Q: The target is molybdenum cofactor biosynthesis protein MoaE from Actinomycetota: MSTKQILNNGDTWLELTDNVLNVGEIYNWTAIPSCGAVVVFSGIVRDHADGRTDVTSLTYEAYDDQVVAKLKLIADEMRVRWVDLGRIALIHRIGTLSLGESSVVVTVSSPHRPNAFAAAQFGIDALKVSVPIWKQEHWKDGTDWGTNSHDISDAQKVDSAESSVS

The starting binder is a nanobody, numbered sequentially: EVQLVESGGGTVQPGGSLRLSCEVSGTIVSENIAGWDRQAPGKQRELVATILVSGKTDYADSVKGRFAISRDKDKNTVYLEMNNLKPEDTAVYYCDVFAWSEAAGRYRLSWGQGTQVTVSS

Computed backbone of the complex, before any changes:
Amino acid sequence: MSTKQILNNGDTWLELTDNVLNVGEIYNWTAIPSCGAVVVFSGIVRDHADGRTDVTSLTYEAYDDQVVAKLKLIADEMRVRWVDLGRIALIHRIGTLSLGESSVVVTVSSPHRPNAFAAAQFGIDALKVSVPIWKQEHWKDGTDWGTNSHDISDAQKVDSAESSVS
Amino acid sequence: EVQLVESGGGTVQPGGSLRLSCEVSGTIVSENIAGWDRQAPGKQRELVATILVSGKTDYADSVKGRFAISRDKDKNTVYLEMNNLKPEDTAVYYCDVFAWSEAAGRYRLSWGQGTQVTVSS
């Protein structure tokens, strides 16, 4: 199904798409004259996942037809925390991606680099936790389905020692 | 280190109400995204309610109009008011905070051990 989940109000570009992500276009859109810094994060399909070394592709699926609405909550929060951001892009691809393709792009422009870095870090971290996108990894001996987006199991795997309450 | 302690769970009849509380230490609740998740036996954990730093709230469709998230800056506490409870609301409820972790070098969810809510006749 071709995605129609897009919102771009001139300063904030939010999108869930099955098209190839054009990172250069997103960068060019993000750069504006009042901002001296642009940070670009691009999540790239690697040949390794969960201890496997021969991953050939990833498939992303979205559960929720409100993905862009959730991206908007993230972008609005970014603008509350960092009041002078220029443009924000939060863009995720769905469907099957080959090695080296970009699955997600987060861009931020700001007058100076500290806010661009901080906001971009928050943006990608929040996206991975709160946006319901699932991934399935493919390798030579079959298909193994993974779950990742609002992913308590990933947080449990990585942060189980940091969870509160003894 | 962020610590969260959920309380207020219990057993109620369908149509009943509960108020969950979550006392937080190690971070300032009003400066971070906070929320509530739940996990029923044999199911994946699901996000129920979120409150942003701005004060905006977001809810899962299954609980909209019945649940309300709030926070108290002075007590550093997050609340979940649950009304018109249904058997499908039966789950362990976890509160969470999405805060910067120095150890991880990124923003992360922290949550407590949860509080049981059981809706049965």
């Amino acid at each position: 199904m071709s995605t129609k989940q897009i919102l771009n109000n001139g300063d904030t570009w939010l999108e869930l798409t099955d098209n190839v992500l054009n990172v250069g276009e997103i960068y060019n859109w993000t750069a504006i004259p009042s901002c001296g810094a642009v940070v670009v994060f691009s999540g790239i399909v690697r040949d390794h996942a969960d201890g496997r070394t021969d991953v050939t592709s990833l498939t992303y699926e979205a559960y929720d037809d409100q993905v862009v609405a959730k991206l908007k909550l993230i972008a609005d929060e970014m603008r509350v925390r960092w009041v002078d951001l220029g443009r924000i892009a939060l863009i995720h691809r769905i469907g099957t991606l080959s090695l080296g393709e970009s699955s997600v792009v987060v861009t931020v422009s700001s007058p100076h680099r500290p806010n661009a870095f901080a906001a971009a870090q928050f943006g990608i971290d929040a996206l991975k936790v709160s946006v319901p996108i699932w991934k399935q990894e493919h390798w030579k001996d079959g298909t193994d389905w993974g779950t990742n987006s609002h992913d308590i199991s990933d947080a449990q795997k990585v942060d189980s020692a940091e969870s509160s309450v003894s | 280190e962020v610590q969260l302690v959920e309380s207020g769970g219990g057993t109620v009849q369908p149509g009943g109400s509960l108020r969950l509380s979550c006392e937080v230490s190690g971070t300032i609740v009003s400066e971070n995204i906070a929320g509530w998740d739940r996990q029923a036996p044999g199911k994946q954990r699901e996000l129920v309610a979120t409150i942003l730093v701005s004060g905006k709230t977001d809810y899962a469709d299954s609980v909209k109009g019945r649940f309300a998230i709030s926070r108290d800056k002075d007590k550093n506490t997050v609340y979940l008011e649950m009304n018109n409870l249904k058997p499908e609301d039966t789950a362990v409820y976890y509160c969470d905070v999405f805060a910067w972790s120095e150890a991880a070098g990124r923003y992360r969810l922290s949550w407590g051990q949860g509080t049981q809510v059981t809706v049965s006749s």

A: All structures and changes in binding here come from computation, not measurement.

Q: What does F98Y do in the binder's CDR3?

A: It is predicted to impair binding severely. Phe98 nestles against the target's helical residues Phe122, Asp125, Ala126 and Val129, whereas the tyrosine design cannot be placed reliably. The added hydroxyl may lack room or a hydrogen-bond partner in this largely nonpolar patch. The starting design remains the incumbent.

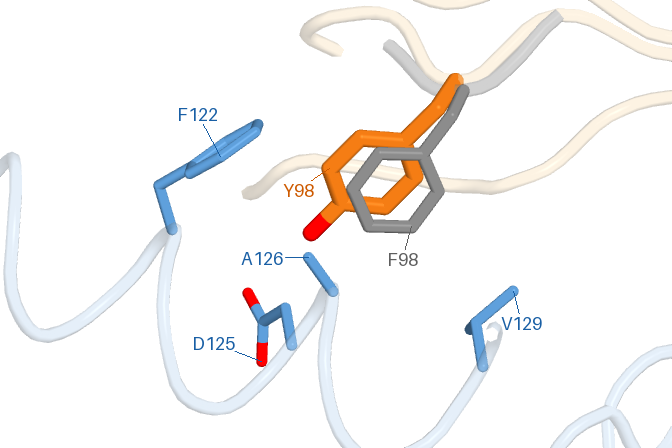
F98Y overlaid on the earlier pose, with the old side chain gray, the new one orange, and target Phe122, Asp125, Ala126 and Val129 blue. The close-ups each come from a single predicted structure, whose polar contacts are dashed; only those that persist from model to model count as bonds in the text.

Q: How does Y107H, in the same loop, fare?

A: Predicted affinity falls sharply. The binder's Tyr107 lies against target Phe122 and Asp125 and makes a backbone hydrogen bond to Asp125. With histidine, no dependable binding mode emerges. A smaller, more polar ring probably covers Phe122 less well, and tyrosine stays.

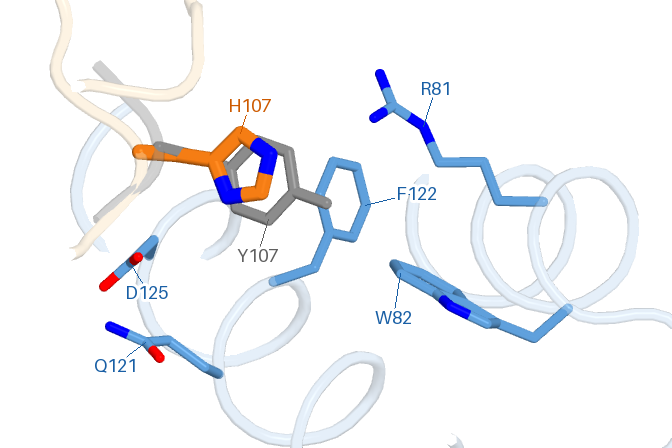
Y107H with target Arg81, Trp82, Gln121, Phe122 and Asp125.

Q: What about E31D, V53I, K56G and A99Y together, across all three CDRs?

A: The set is expected to hurt badly and is dropped. In the incumbent, Glu31 grazes target Arg81, Val53 rests against target Glu77 with a backbone hydrogen bond, Lys56 forms a salt bridge with target Asp76, and Ala99 has no lasting contact. The new design's placement is uncertain. Lost charge pairing or added bulk could be responsible, but no single mutation can be blamed.

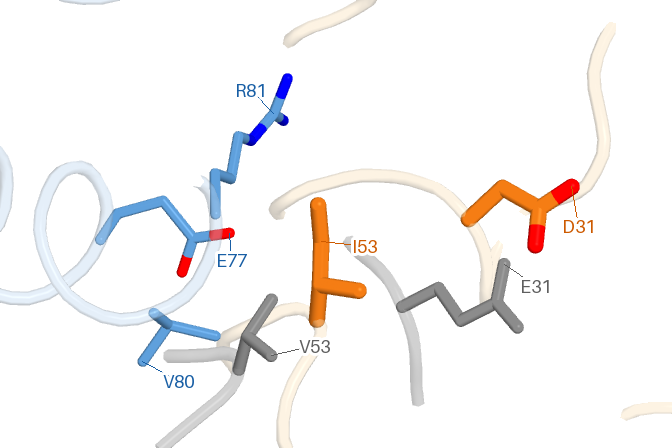
V53I and E31D with target Glu77, Val80 and Arg81.

Q: And F98S in CDR3?

A: It is computed to be highly unfavorable, so Phe98 stays. Serine removes the ring that covers target Phe122, Ala126 and Val129, and the complex has no reliable arrangement. Taken with the tyrosine result, this suggests a site that needs nonpolar bulk of a particular shape.

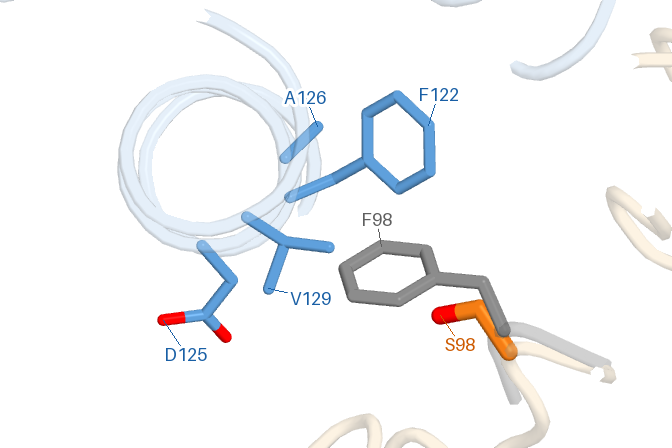
F98S overlaid on the earlier pose, with target Phe122, Asp125, Ala126 and Val129.

Q: What happens with S110G, at the end of CDR3?

A: It is predicted to diminish binding greatly and is discarded. The binder's Ser110 has no persistent contact with the target, yet the glycine design finds no convincing placement. Contacts do not explain this, though glycine's flexibility might unsettle the loop.

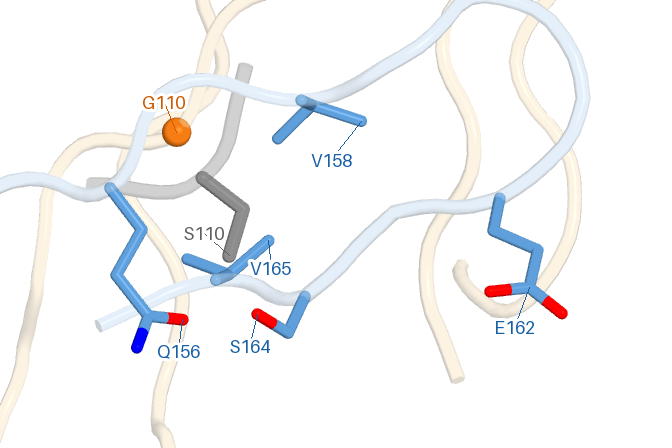
S110G with target Gln156, Val158, Glu162, Ser164 and Val165.

Q: What is the effect of G105Q, also in CDR3?

A: Predicted affinity is essentially unchanged. Glycine and glutamine both just brush target Gln121, so the position seems to have room for a side chain without gaining from this one. The incumbent keeps Gly105.

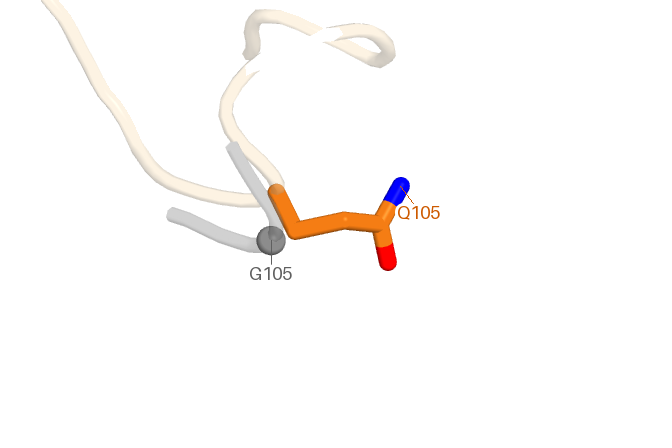
G105Q, with no target residue near enough to be drawn.

Q: How does A34V in CDR1 turn out?

A: It is predicted to improve binding, and this design becomes the incumbent. Neither alanine nor valine holds a contact with the target, so the interface offers no direct explanation. Valine might steady the nanobody's own structure next to its Ile33, which touches target Glu77 and Phe122.

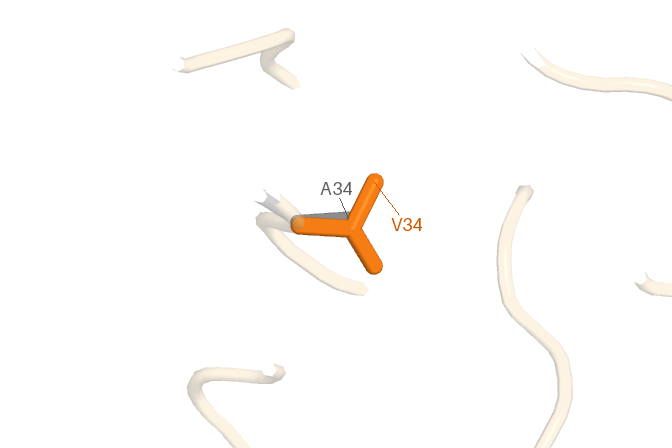
A34V, with no target residue within drawing range.

Q: What does V53T do in CDR2?

A: It is expected to help, and is carried forward with A34V. Valine offered target Glu77 nonpolar contact and a backbone hydrogen bond. Threonine keeps that bond and adds another, plausibly because its hydroxyl suits the carboxylate while its shape stays close to valine's. The predicted gain comes even though binder Lys56 loses its salt bridge with target Asp76.

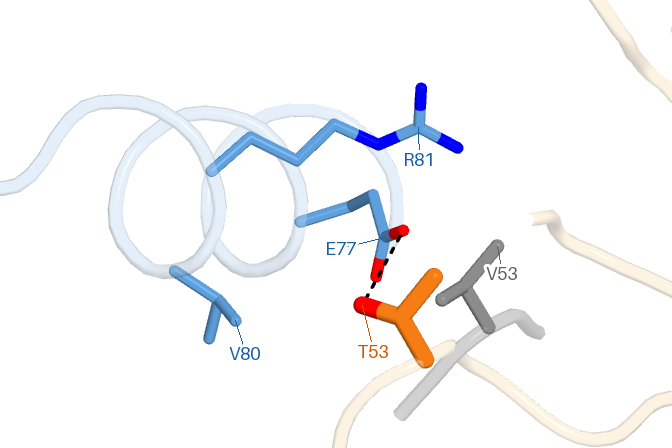
V53T with target Glu77, Val80 and Arg81.

Q: What about L52M and S54D in CDR2, with Y107R and R108K in CDR3?

A: Predicted affinity drops steeply, and the incumbent stands. Beforehand, Leu52 lightly touches target Leu73 and Glu77, and Ser54 skims target Glu77 and Val80. Tyr107 lies along target Gln121, Phe122 and Asp125, while Arg108 hydrogen-bonds to target Ser163. Afterward, no trustworthy arrangement remains. Losing the tyrosine ring or putting an acid near Glu77 could each contribute, but their effects cannot be separated.

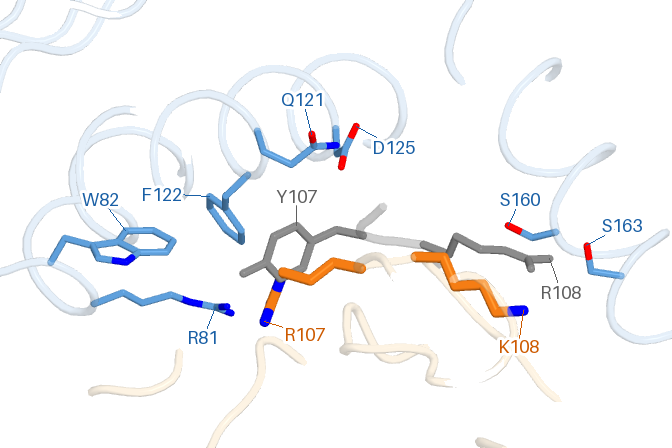
Y107R and R108K overlaid on the earlier pose, with target residues including Phe122, Asp125 and Ser163.

Q: How do E31D, D58N, F98W and W100R, spread over the three CDRs, perform?

A: Together they are computed to be strongly unfavorable, and none is kept. Binder position 31 still grazes target Arg81, and position 58 still touches target Leu73. Trp98, however, meets target Ile74, Ala126 and Ser130, giving up Phe122, Asp125 and Val129, and Arg100 loses the contact tryptophan made with target Gln121.

The nanobody shifts, and its Tyr107 loses the backbone hydrogen bond to Asp125. Binder Leu47, Thr50 and Leu52 gain contacts with target Lys70, Leu73 and Asp76, respectively, which evidently do not compensate. The larger ring at 98 may force the move, though this design does not isolate it.

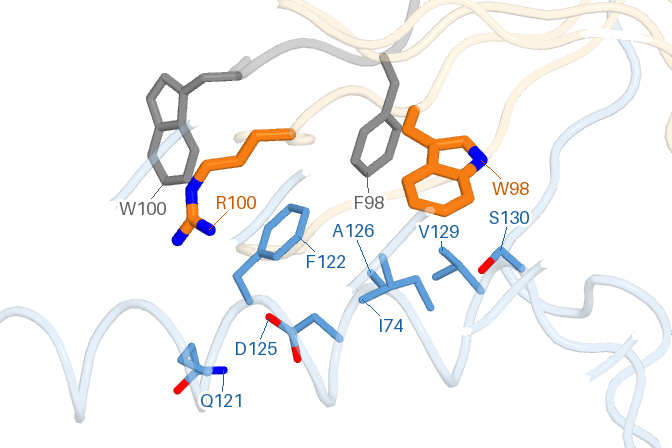
F98W and W100R with target Ile74, Gln121, Phe122, Asp125, Ala126, Val129 and Ser130.

Q: And T53R and S54H in CDR2, combined with Y107N and R108L in CDR3?

A: This combination is predicted to impair binding heavily and is set aside. It replaces the binder's Thr53, hydrogen-bonded to target Glu77, and its lightly engaged neighbor Ser54. It also removes the Tyr107 ring from target Phe122 and the Arg108 bond to target Ser163. The resulting placement is unreliable. Arginine could in principle pair with Glu77, but any benefit is hidden among the other changes.

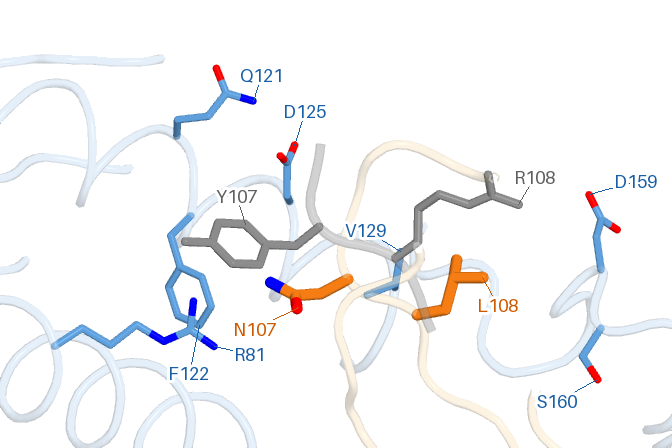
Y107N and R108L with target residues including Gln121, Phe122, Asp125 and Ser160.

Q: What does W100T alone do in CDR3?

A: It is expected to hurt considerably. The binder's Trp100 leans against target Gln121, and with threonine the nanobody has no well-defined position. The broad indole may supply surface or loop support that a short side chain cannot, so Trp100 is retained.

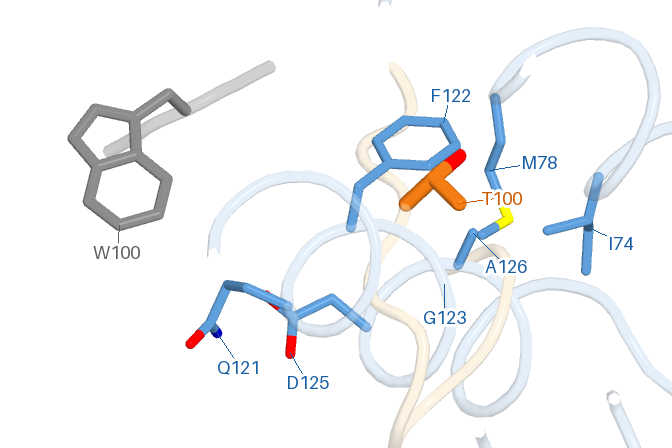
W100T overlaid on the earlier pose, with target residues including Gln121, Phe122 and Asp125.

Q: How about L52I in CDR2?

A: Predicted binding stays about level. Isoleucine sits more firmly against target Leu73 and Glu77 than leucine did, and binder Lys56 regains its salt bridge with target Asp76. However, the binder's framework Asp61 approaches target Asp65, and repulsion between them may offset those gains. The incumbent is unchanged.

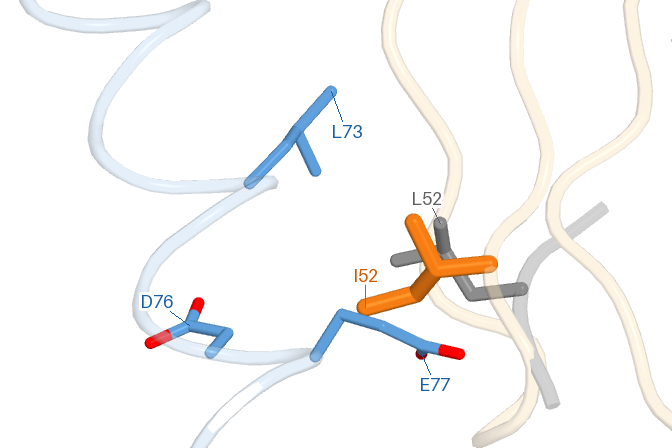
L52I with target Leu73, Asp76 and Glu77.

Q: What follows from N32D in CDR1 with W100Q, Y107M and L109N in CDR3?

A: A large fall in predicted affinity, so all are left behind. In the incumbent, Asn32 barely reaches target Arg81, Trp100 meets target Gln121, Tyr107 covers target Gln121, Phe122 and Asp125, and Leu109 rests against target Lys157. The new design cannot be positioned with confidence. Removing both aromatic rings is a likely cause, given the single mutations at those positions, but the others may contribute.

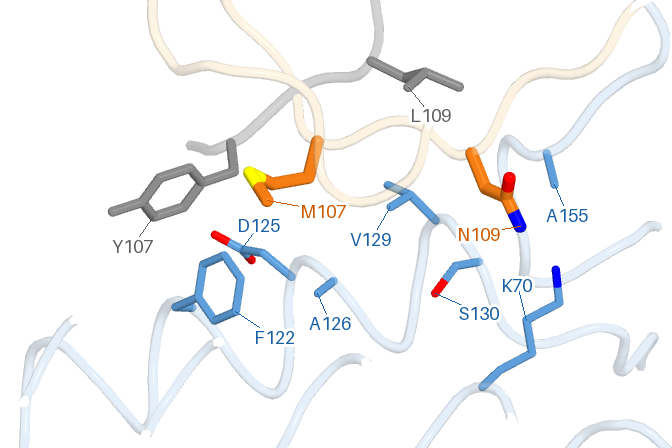
Y107M and L109N with target residues including Phe122, Asp125, Val129 and Ala155.

Q: What does R108V do by itself in CDR3?

A: It makes little predicted difference and is not adopted. Valine gives up arginine's hydrogen bond to target Ser163 and makes no stable contact of its own, while binder Lys56 again pairs with target Asp76. The Ser163 bond appears dispensable.

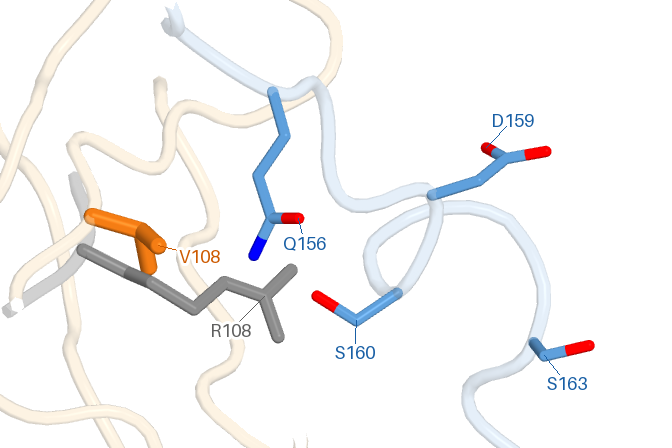
R108V with target Gln156, Asp159, Ser160 and Ser163.

Q: What about L52I and K56I in CDR2 together with S101D and R108V in CDR3?

A: The set is predicted to boost binding, and all four mutations enter the incumbent. Where Leu52 made only light contact, Ile52 fits against target Leu73, Asp76 and Glu77. Ile56, like the lysine before it, only skirts Leu73 and Asp76, and position 101 stays out of steady contact. Val108 trades the Ser163 hydrogen bond for nonpolar contact with target Val158. Binder Asp61 also comes close to target Asp65.

Better packing may outweigh that repulsion. Still, L52I and R108V were each about neutral alone, and the other two were never tried singly, so the credit belongs to the combination.

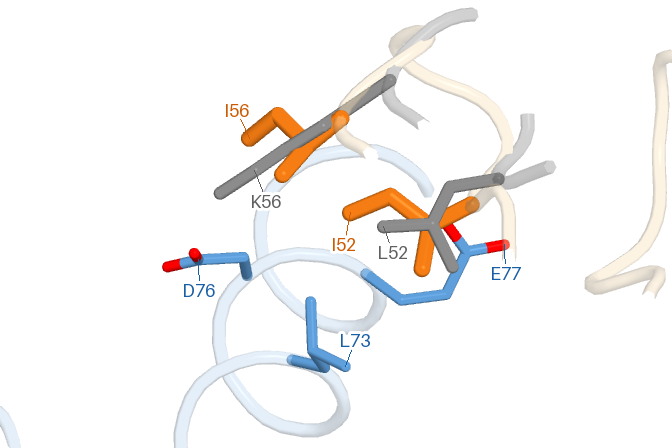
L52I and K56I with target Leu73, Asp76 and Glu77.

Q: What is the result of T53G in CDR2?

A: It is predicted to diminish binding substantially, so threonine stays. Glycine keeps the backbone hydrogen bond to target Glu77 but loses threonine's additional bond and packing. The nanobody moves: its Ser54 gains contact with target Val80, while its Ile52 leaves target Asp76 and its Asp58 loses a salt bridge with target Lys70. Comparing glycine, valine and threonine suggests that a compact branched side chain seats this loop and a hydroxyl adds to the fit.

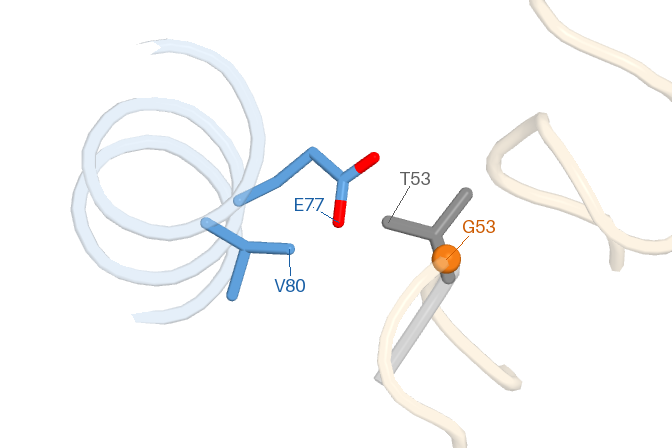
T53G with target Glu77 and Val80.

Q: Which design comes out best overall?

A: The one carrying A34V, L52I, V53T, K56I, S101D and R108V. Its predicted binding is far better than the starting design's, with moderate confidence in the modelled interface.

Its sequence is: EVQLVESGGGTVQPGGSLRLSCEVSGTIVSENIVGWDRQAPGKQRELVATIITSGITDYADSVKGRFAISRDKDKNTVYLEMNNLKPEDTAVYYCDVFAWDEAAGRYVLSWGQGTQVTVSS

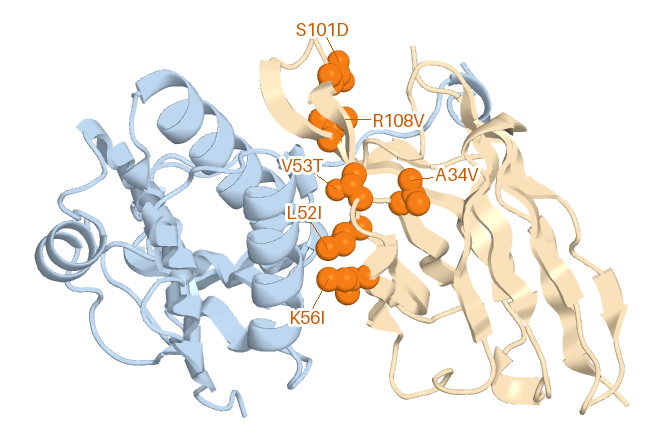
The whole final complex, with the target pale blue, the binder pale orange and side chains that differ from the start as orange spheres.

Q: What does this target want from a binder?

A: The predictions favor aromatic coverage of the target helix from Gln121 to Val129. That means binder Phe98 against Phe122, Asp125, Ala126 and Val129, Tyr107 against Phe122 and Asp125, and Trp100 beside Gln121. Every replacement tried at these positions came with a large predicted loss, even the conservative F98Y.

Along the target helix from Lys70 to Glu77, they favor a small, branched hydrogen-bond donor at binder position 53, facing Glu77. Nonpolar Ile33 and Ile52 pack nearby, and acidic Asp58 pairs with Lys70, while a salt bridge to Asp76 appears optional. Valine is preferred over alanine at binder position 34, despite making no steady contact.

In the final model, binder Val108, Leu109 and framework Trp111 also lie along the target loop from Lys157 to Ser160, combining nonpolar contact with backbone hydrogen bonds, though the need for each is not established. The predictions argue against glycine at binder positions 53 and 110, and against shrinking or adding polarity to the CDR3 aromatics.